Q: How can a nanobody grip a site where greasy side chains lie among charged and polar ones, spread over strands and loops? The target is a DUF6314 family protein from Bacteroidota, possibly just one domain of it.

Target sequence: MNRDSKEIFESLKGEWAFERKIYNVTTKTTVLASGNASFTLISEAPNCLDYVEIGLITLQENLRNINFSKKYIYKLFEDQIEIVLNDGVTKGELFQVLLPSEEENLFHGTEHICRLDTHNGRYYFKDNSSFKTEFSVIGPNTNMKITSVYTRHKMNLN

Starting nanobody, numbered sequentially: QVQLVESVGGLVQPGDSLRLSCAASGPNFNDYVFAWFRQVPGKEREFVSHIIPLDMTYYADSVEGRFTISRDSAKRTVYLQMNTLAPEDTAAYYCAAVPFLLLRGTGPEDYDSWGQGTLVTVSS

A: It needs to cover hydrophobic surface while leaving polar groups with partners or access to water. All structures and binding outcomes here are computed estimates, not measurements.

Q: Can I order I52L+M56F, in CDR2, without worrying about losing binding?

A: Yes, predicted binding improves greatly. Leu52 rests on the target's Ile66, where Ile52 met Ile57. Phe56 keeps methionine's contact with target Phe68 and adds Lys70, whose long carbon chain can support a ring. Either replacement could be responsible, and both enter the working design.

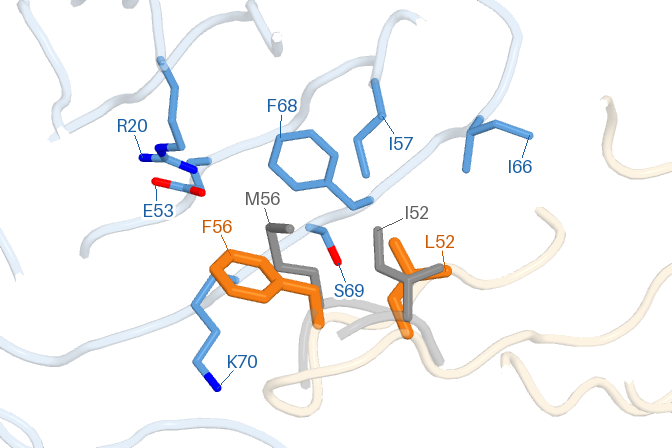
M56F and I52L near Ile57, Ile66, Phe68 and Lys70, with old side chains gray, new ones orange and target residues blue. These views use one predicted model apiece and draw its polar contacts as dashes; a bond that most other predictions lack is treated as absent in the text.

Q: Would F56Y+T57I+Y58I disrupt binding?

A: Yes, severely, according to the prediction. Previously, these CDR2 residues lay against target Asn67, Phe68 and Lys70, with Thr57 hydrogen-bonding backbone to backbone with Ser69. The variant cannot be placed reliably, so its contacts identify no culprit.

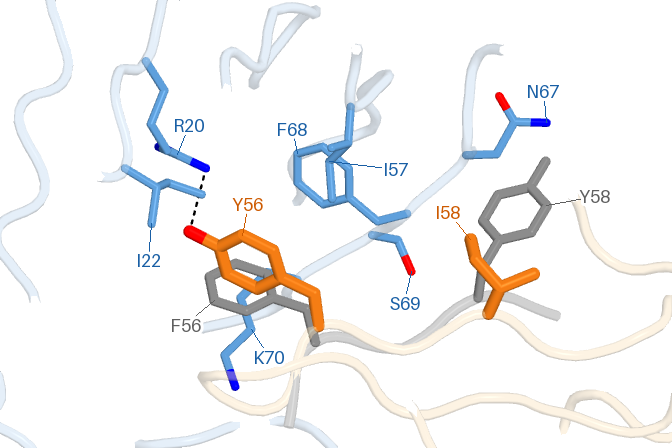
F56Y and Y58I near target Asn67, Phe68 and Lys70.

Q: Does R104W, in CDR3, improve or worsen binding?

A: It worsens predicted binding greatly. Arg104 only grazes the target's Ile66, whereas tryptophan lies against its Arg64. That contact doesn't explain the loss, though the rigid bulk may be hard to accommodate.

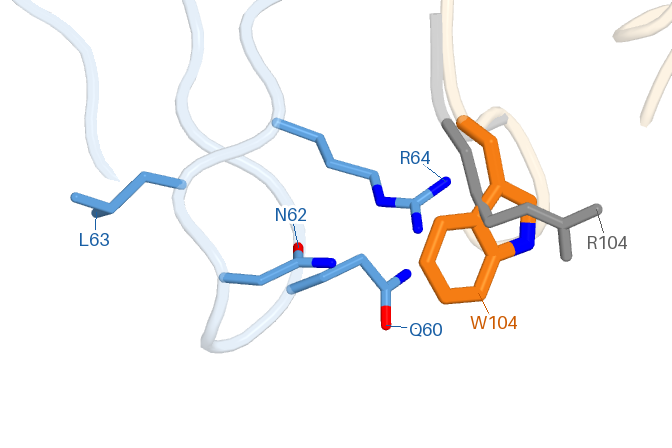
R104W near target Leu63 and Arg64.

Q: Will the target be bound less tightly after R104K?

A: No, about equally tightly in the model. Lysine keeps the positive charge and flexibility, exchanging the faint touch on target Ile66 for contact with Arg64. The working design retains arginine.

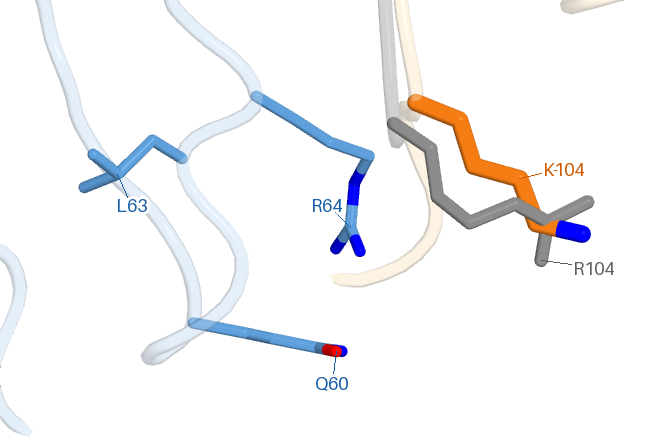
R104K near target Gln60, Leu63 and Arg64.

Q: Can I order Y58S without risking binding?

A: No, expect a large drop. In CDR2, Tyr58 spans the target's Asn67 and Phe68, but little serine reaches only Asn67. A salt bridge from framework Glu64 to target Lys71 also disappears. The ring's breadth probably matters, since a hydroxyl alone cannot replace it.

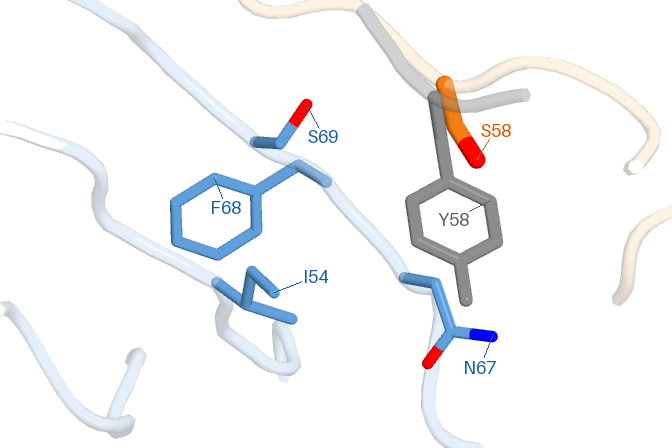
Y58S near target Asn67 and Phe68.

Q: Would R104L disrupt binding?

A: No, predicted binding looks undisturbed. Leucine settles on target Leu63 instead of brushing Ile66, and framework Asp72 gains a salt bridge to target Arg115. Positive charge seems optional at 104, but with no clear gain, arginine stays.

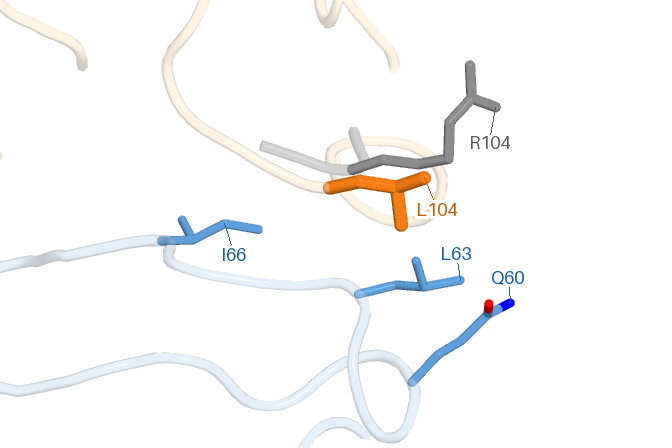
R104L near target Leu63 and Ile66.

Q: Is D55E, in CDR2, better or worse for binding?

A: Neither; it is predicted to be neutral. Asp55 forms a salt bridge with target Arg115, while the longer glutamate merely skims Lys70. That bridge may be worth little, as is common where water competes for charges. Asp55 remains.

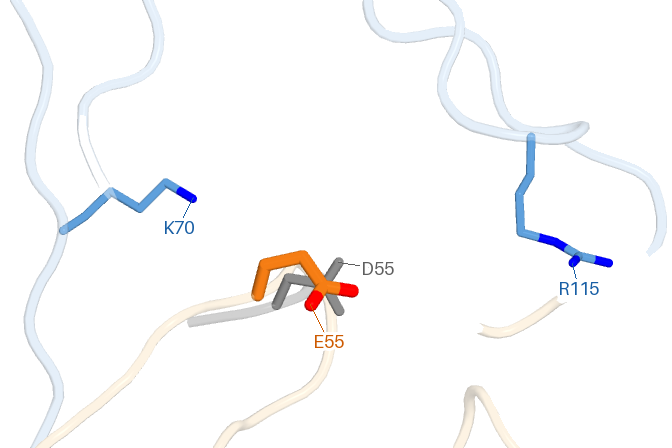
D55E near target Lys70 and Arg115.

Q: Will the target be held less tightly after P99L+F100L+L102K in CDR3?

A: No, more tightly, the prediction says. Positions 99 and 102 have no lasting target contact before or after. Phe100 pressed on target Val31 and Ile57, while Leu100 just brushes Val31 and Leu59. The binder's Leu101 gains target Thr29, and its Leu52 loses Ile66. These contacts don't explain the gain, though the loop may settle more comfortably. All three replacements join the working design.

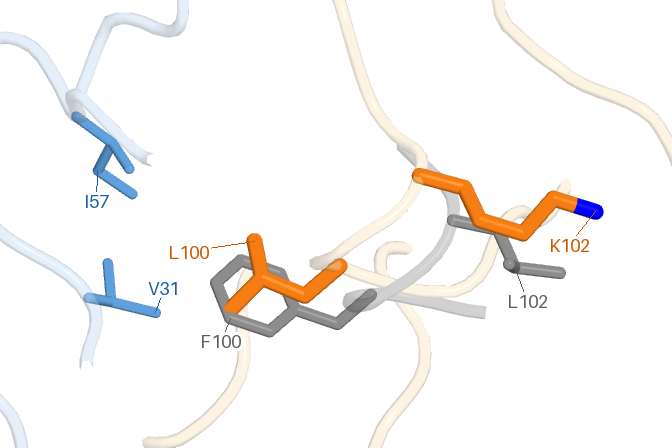
F100L and L102K, with target Val31 and Ile57.

Q: Is L52M+Y58H safe to order?

A: No, predicted binding drops. Met52 keeps leucine's current contact with target Ile57 and adds Phe68. His58 hydrogen-bonds to target Asn67 but gives up tyrosine's contact with Phe68. Extra packing appears elsewhere too, so added contacts need not mean improvement. The smaller, more polar ring may be the cost, but neither replacement is isolated.

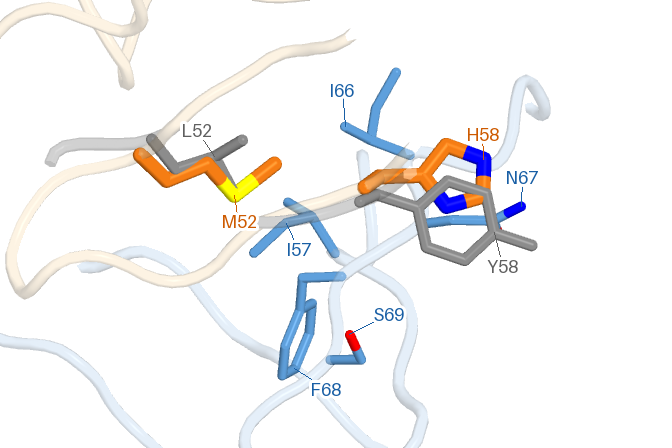
L52M and Y58H near target Ile57, Asn67 and Phe68.

Q: Would L52F+P53E+L100Y disrupt binding?

A: Yes, the modelled loss is large. Phe52 meets target Ile66 instead of Ile57, Glu53 grazes Met144 as proline did, and Tyr100 leans on Leu59. The nanobody shifts: its Phe56 trades target Lys70 for Ile22 and Ile57, and its Leu54 leaves Val137 and Ile146. Added bulk or the loss of proline's rigidity could be displacing CDR2.

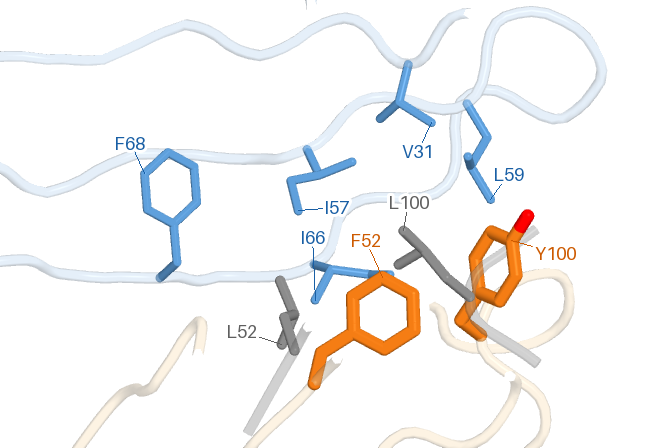
L52F and L100Y near target Val31, Ile57, Leu59 and Ile66.

Q: Does L52I+F56M+R104K help or hurt binding?

A: It hurts predicted binding badly. Ile52 adds target Phe68 to Ile57, Met56 keeps Phe68 but loses Lys70, and Lys104 gains a backbone hydrogen bond with target Arg64. Since R104K alone looked neutral earlier, undoing the CDR2 pair is the likelier cause.

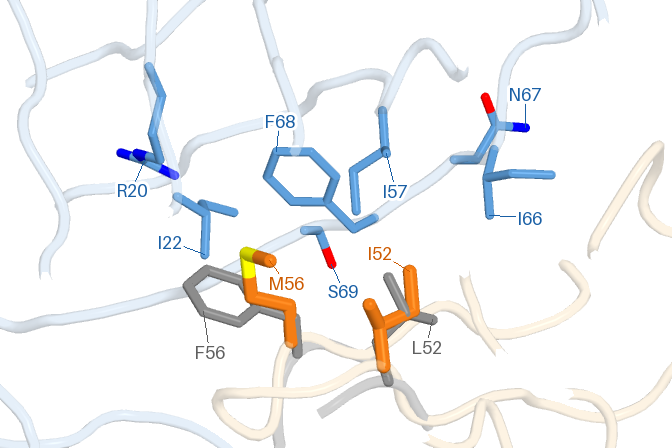
F56M and L52I near target Ile57, Ile66 and Phe68.

Q: Will binding be looser after L103W?

A: Yes, it is predicted to be far looser. Leu103, in CDR3, nestles against the target's Ile66. With tryptophan no dependable arrangement emerges, suggesting that this spot suits a compact aliphatic group better than a double ring.

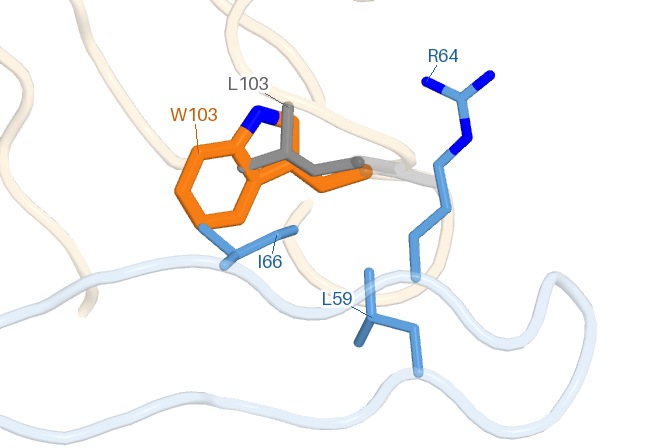
L103W near target Leu59, Arg64 and Ile66.

Q: Can I order Y58L+L101I and keep binding?

A: No, computed binding falls steeply. Leu58 retains target Asn67 but misses Phe68. In CDR3, Leu101 sat against target Thr29, whereas isoleucine, branching nearer the backbone, only skims Thr29 and Val31. Both contacts thin out, so either could matter.

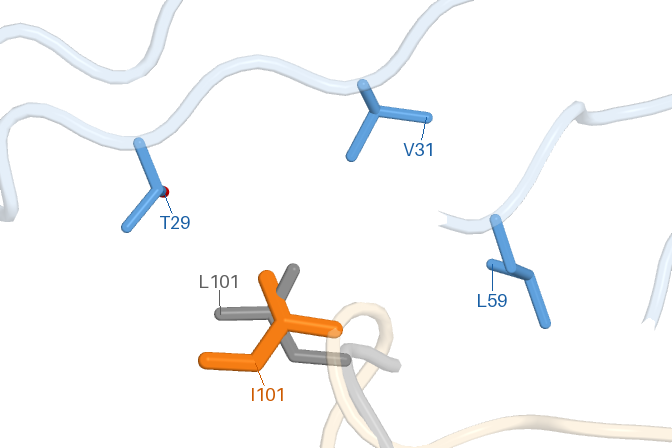
L101I near target Thr29, Val31 and Leu59.

Q: Would V98A disrupt binding?

A: No, it enhances predicted binding. Neither valine nor alanine at this CDR3 position touches the target consistently, so contacts offer no explanation. The smaller side chain may ease the loop's own packing. The working design takes Ala98.

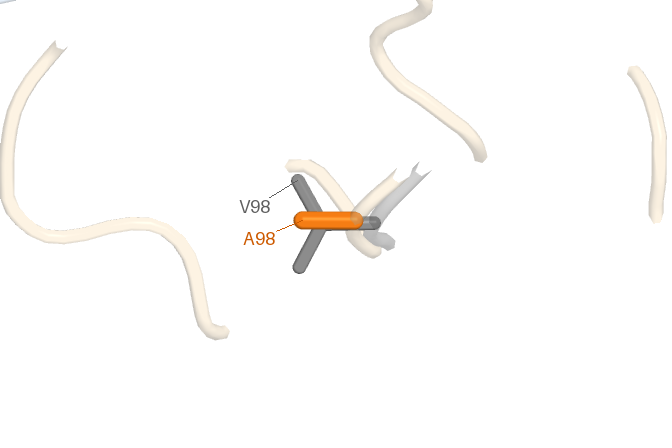
V98A, with no target residue close enough to draw.

Q: Does D55T+Y58F+L103Y improve or worsen binding?

A: It worsens it greatly in the prediction, leaving no trustworthy placement. The replacements remove the charge that paired with target Arg115, the hydroxyl from the ring on Asn67 and Phe68, and the leucine on Ile66. Bulk at 103 is a suspect, given L103W, but the effects cannot be separated.

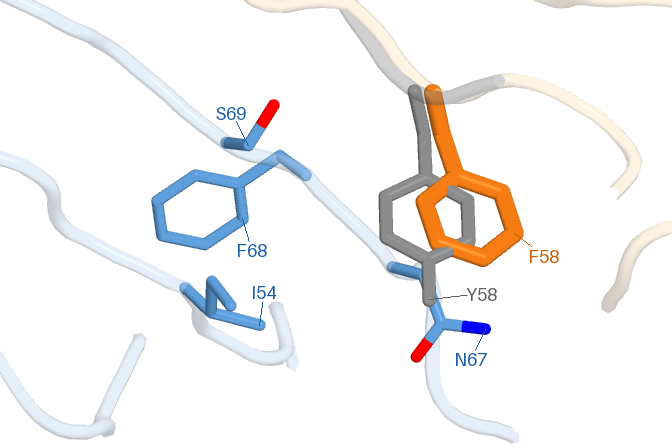
Y58F near target Asn67 and Phe68.

Q: Will the target be bound less tightly after L54P+L100F?

A: Yes, much less tightly in the model. Leu54 fills a hydrophobic patch formed by target Val137, Met144 and Ile146, and proline misses Val137. Phe100 adds target Ile57 to Val31. Despite other new contacts, the binder's Phe56 loses Lys70 and its Thr57 loses a hydrogen bond to Ser69. Proline may distort CDR2, though the restored Phe100 could contribute.

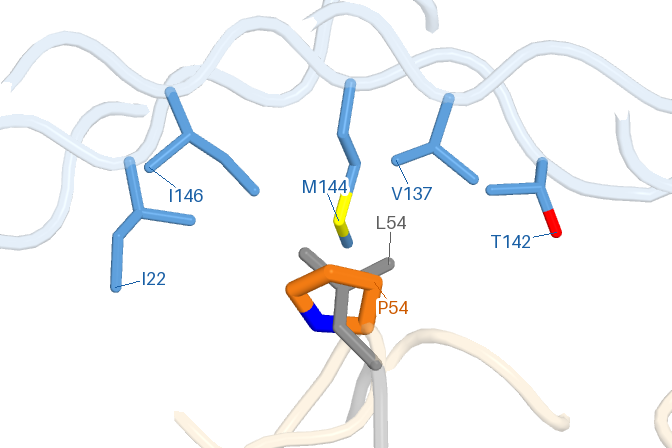
L54P near target Val137, Met144 and Ile146.

Q: Could I order F56M+Y58D without losing binding?

A: No, binding is expected to drop. Met56 loses target Lys70, and Asp58 loses Phe68. The binder's Leu54 also leaves Met144, and its Glu64 bridge to Lys71 breaks. A new hydrogen bond from binder Asp31 to target Asn24 apparently cannot make up for removing both rings.

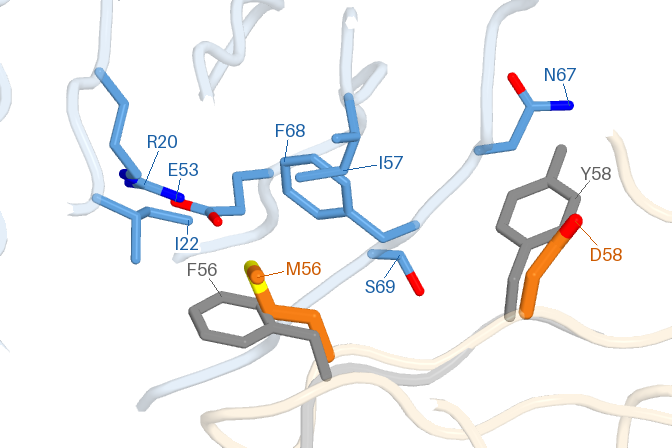
F56M and Y58D near target Asn67 and Phe68.

Q: Would H50N+T57Q+L103W disrupt binding?

A: Yes, the predicted damage is severe, and the variant's position is uncertain. Beforehand, His50 in CDR2 hydrogen-bonds to the backbone of target Asn67, Thr57 pairs with Ser69, and Leu103 meets Arg64 and Ile66. L103W alone was already very unfavorable, so this says little about the other two.

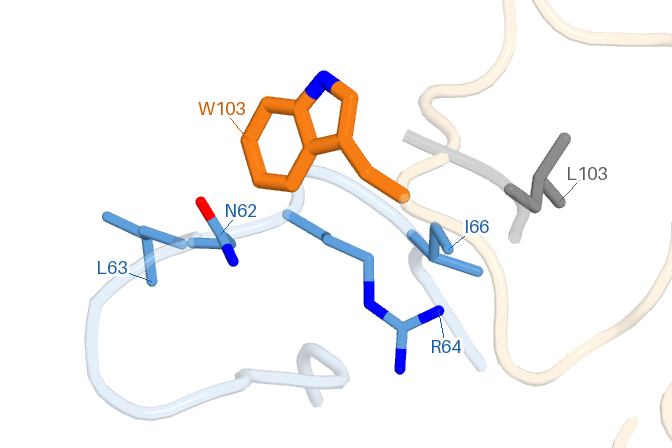
L103W near target Arg64 and Ile66, with the variant laid onto the earlier design's pose.

Q: Which design comes out best overall?

A: The one carrying I52L+M56F+V98A+P99L+F100L+L102K. Its interface is modelled with confidence, and its predicted binding is far better than the starting nanobody's.

Final sequence: QVQLVESVGGLVQPGDSLRLSCAASGPNFNDYVFAWFRQVPGKEREFVSHILPLDFTYYADSVEGRFTISRDSAKRTVYLQMNTLAPEDTAAYYCAAALLLKLRGTGPEDYDSWGQGTLVTVSS

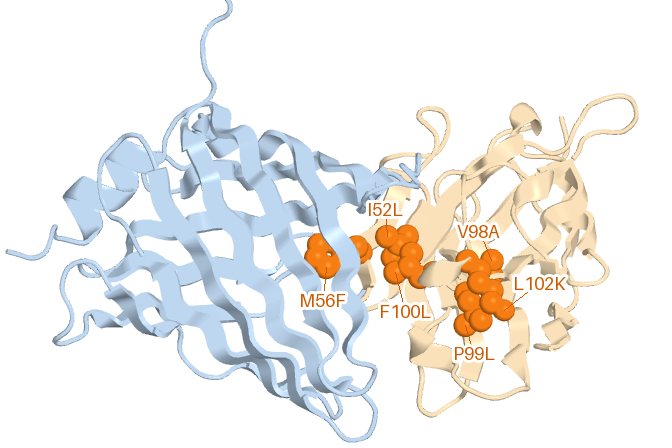
The final complex, with the target pale blue, the binder pale orange and side chains differing from the start as orange spheres.

Q: What does this target want from a binder?

A: The predictions favor a CDR2 lying along the target's Asn67 to Lys70 strand, with His50 and Thr57 supplying hydrogen bonds. They favor rings on both sides of Thr57: Phe56 against target Phe68 and Lys70, and Tyr58 against Asn67 and Phe68. Aliphatic Leu52 covers target Ile57, Ile66 and Phe68, while Leu54 fills the Val137, Met144 and Ile146 patch. Much of this evidence comes from combined replacements.

In CDR3, they favor leucines at 100, 101 and 103, facing target Val31, Thr29 and Ile66 respectively, and a small alanine at 98. There is latitude at 55, for aspartate or glutamate, and at 104, for arginine, lysine or leucine. The clearest things to avoid for predicted binding are serine at 58 and tryptophan at 103 or 104, along with combinations that strip the CDR2 rings or loosen Leu54 from its patch.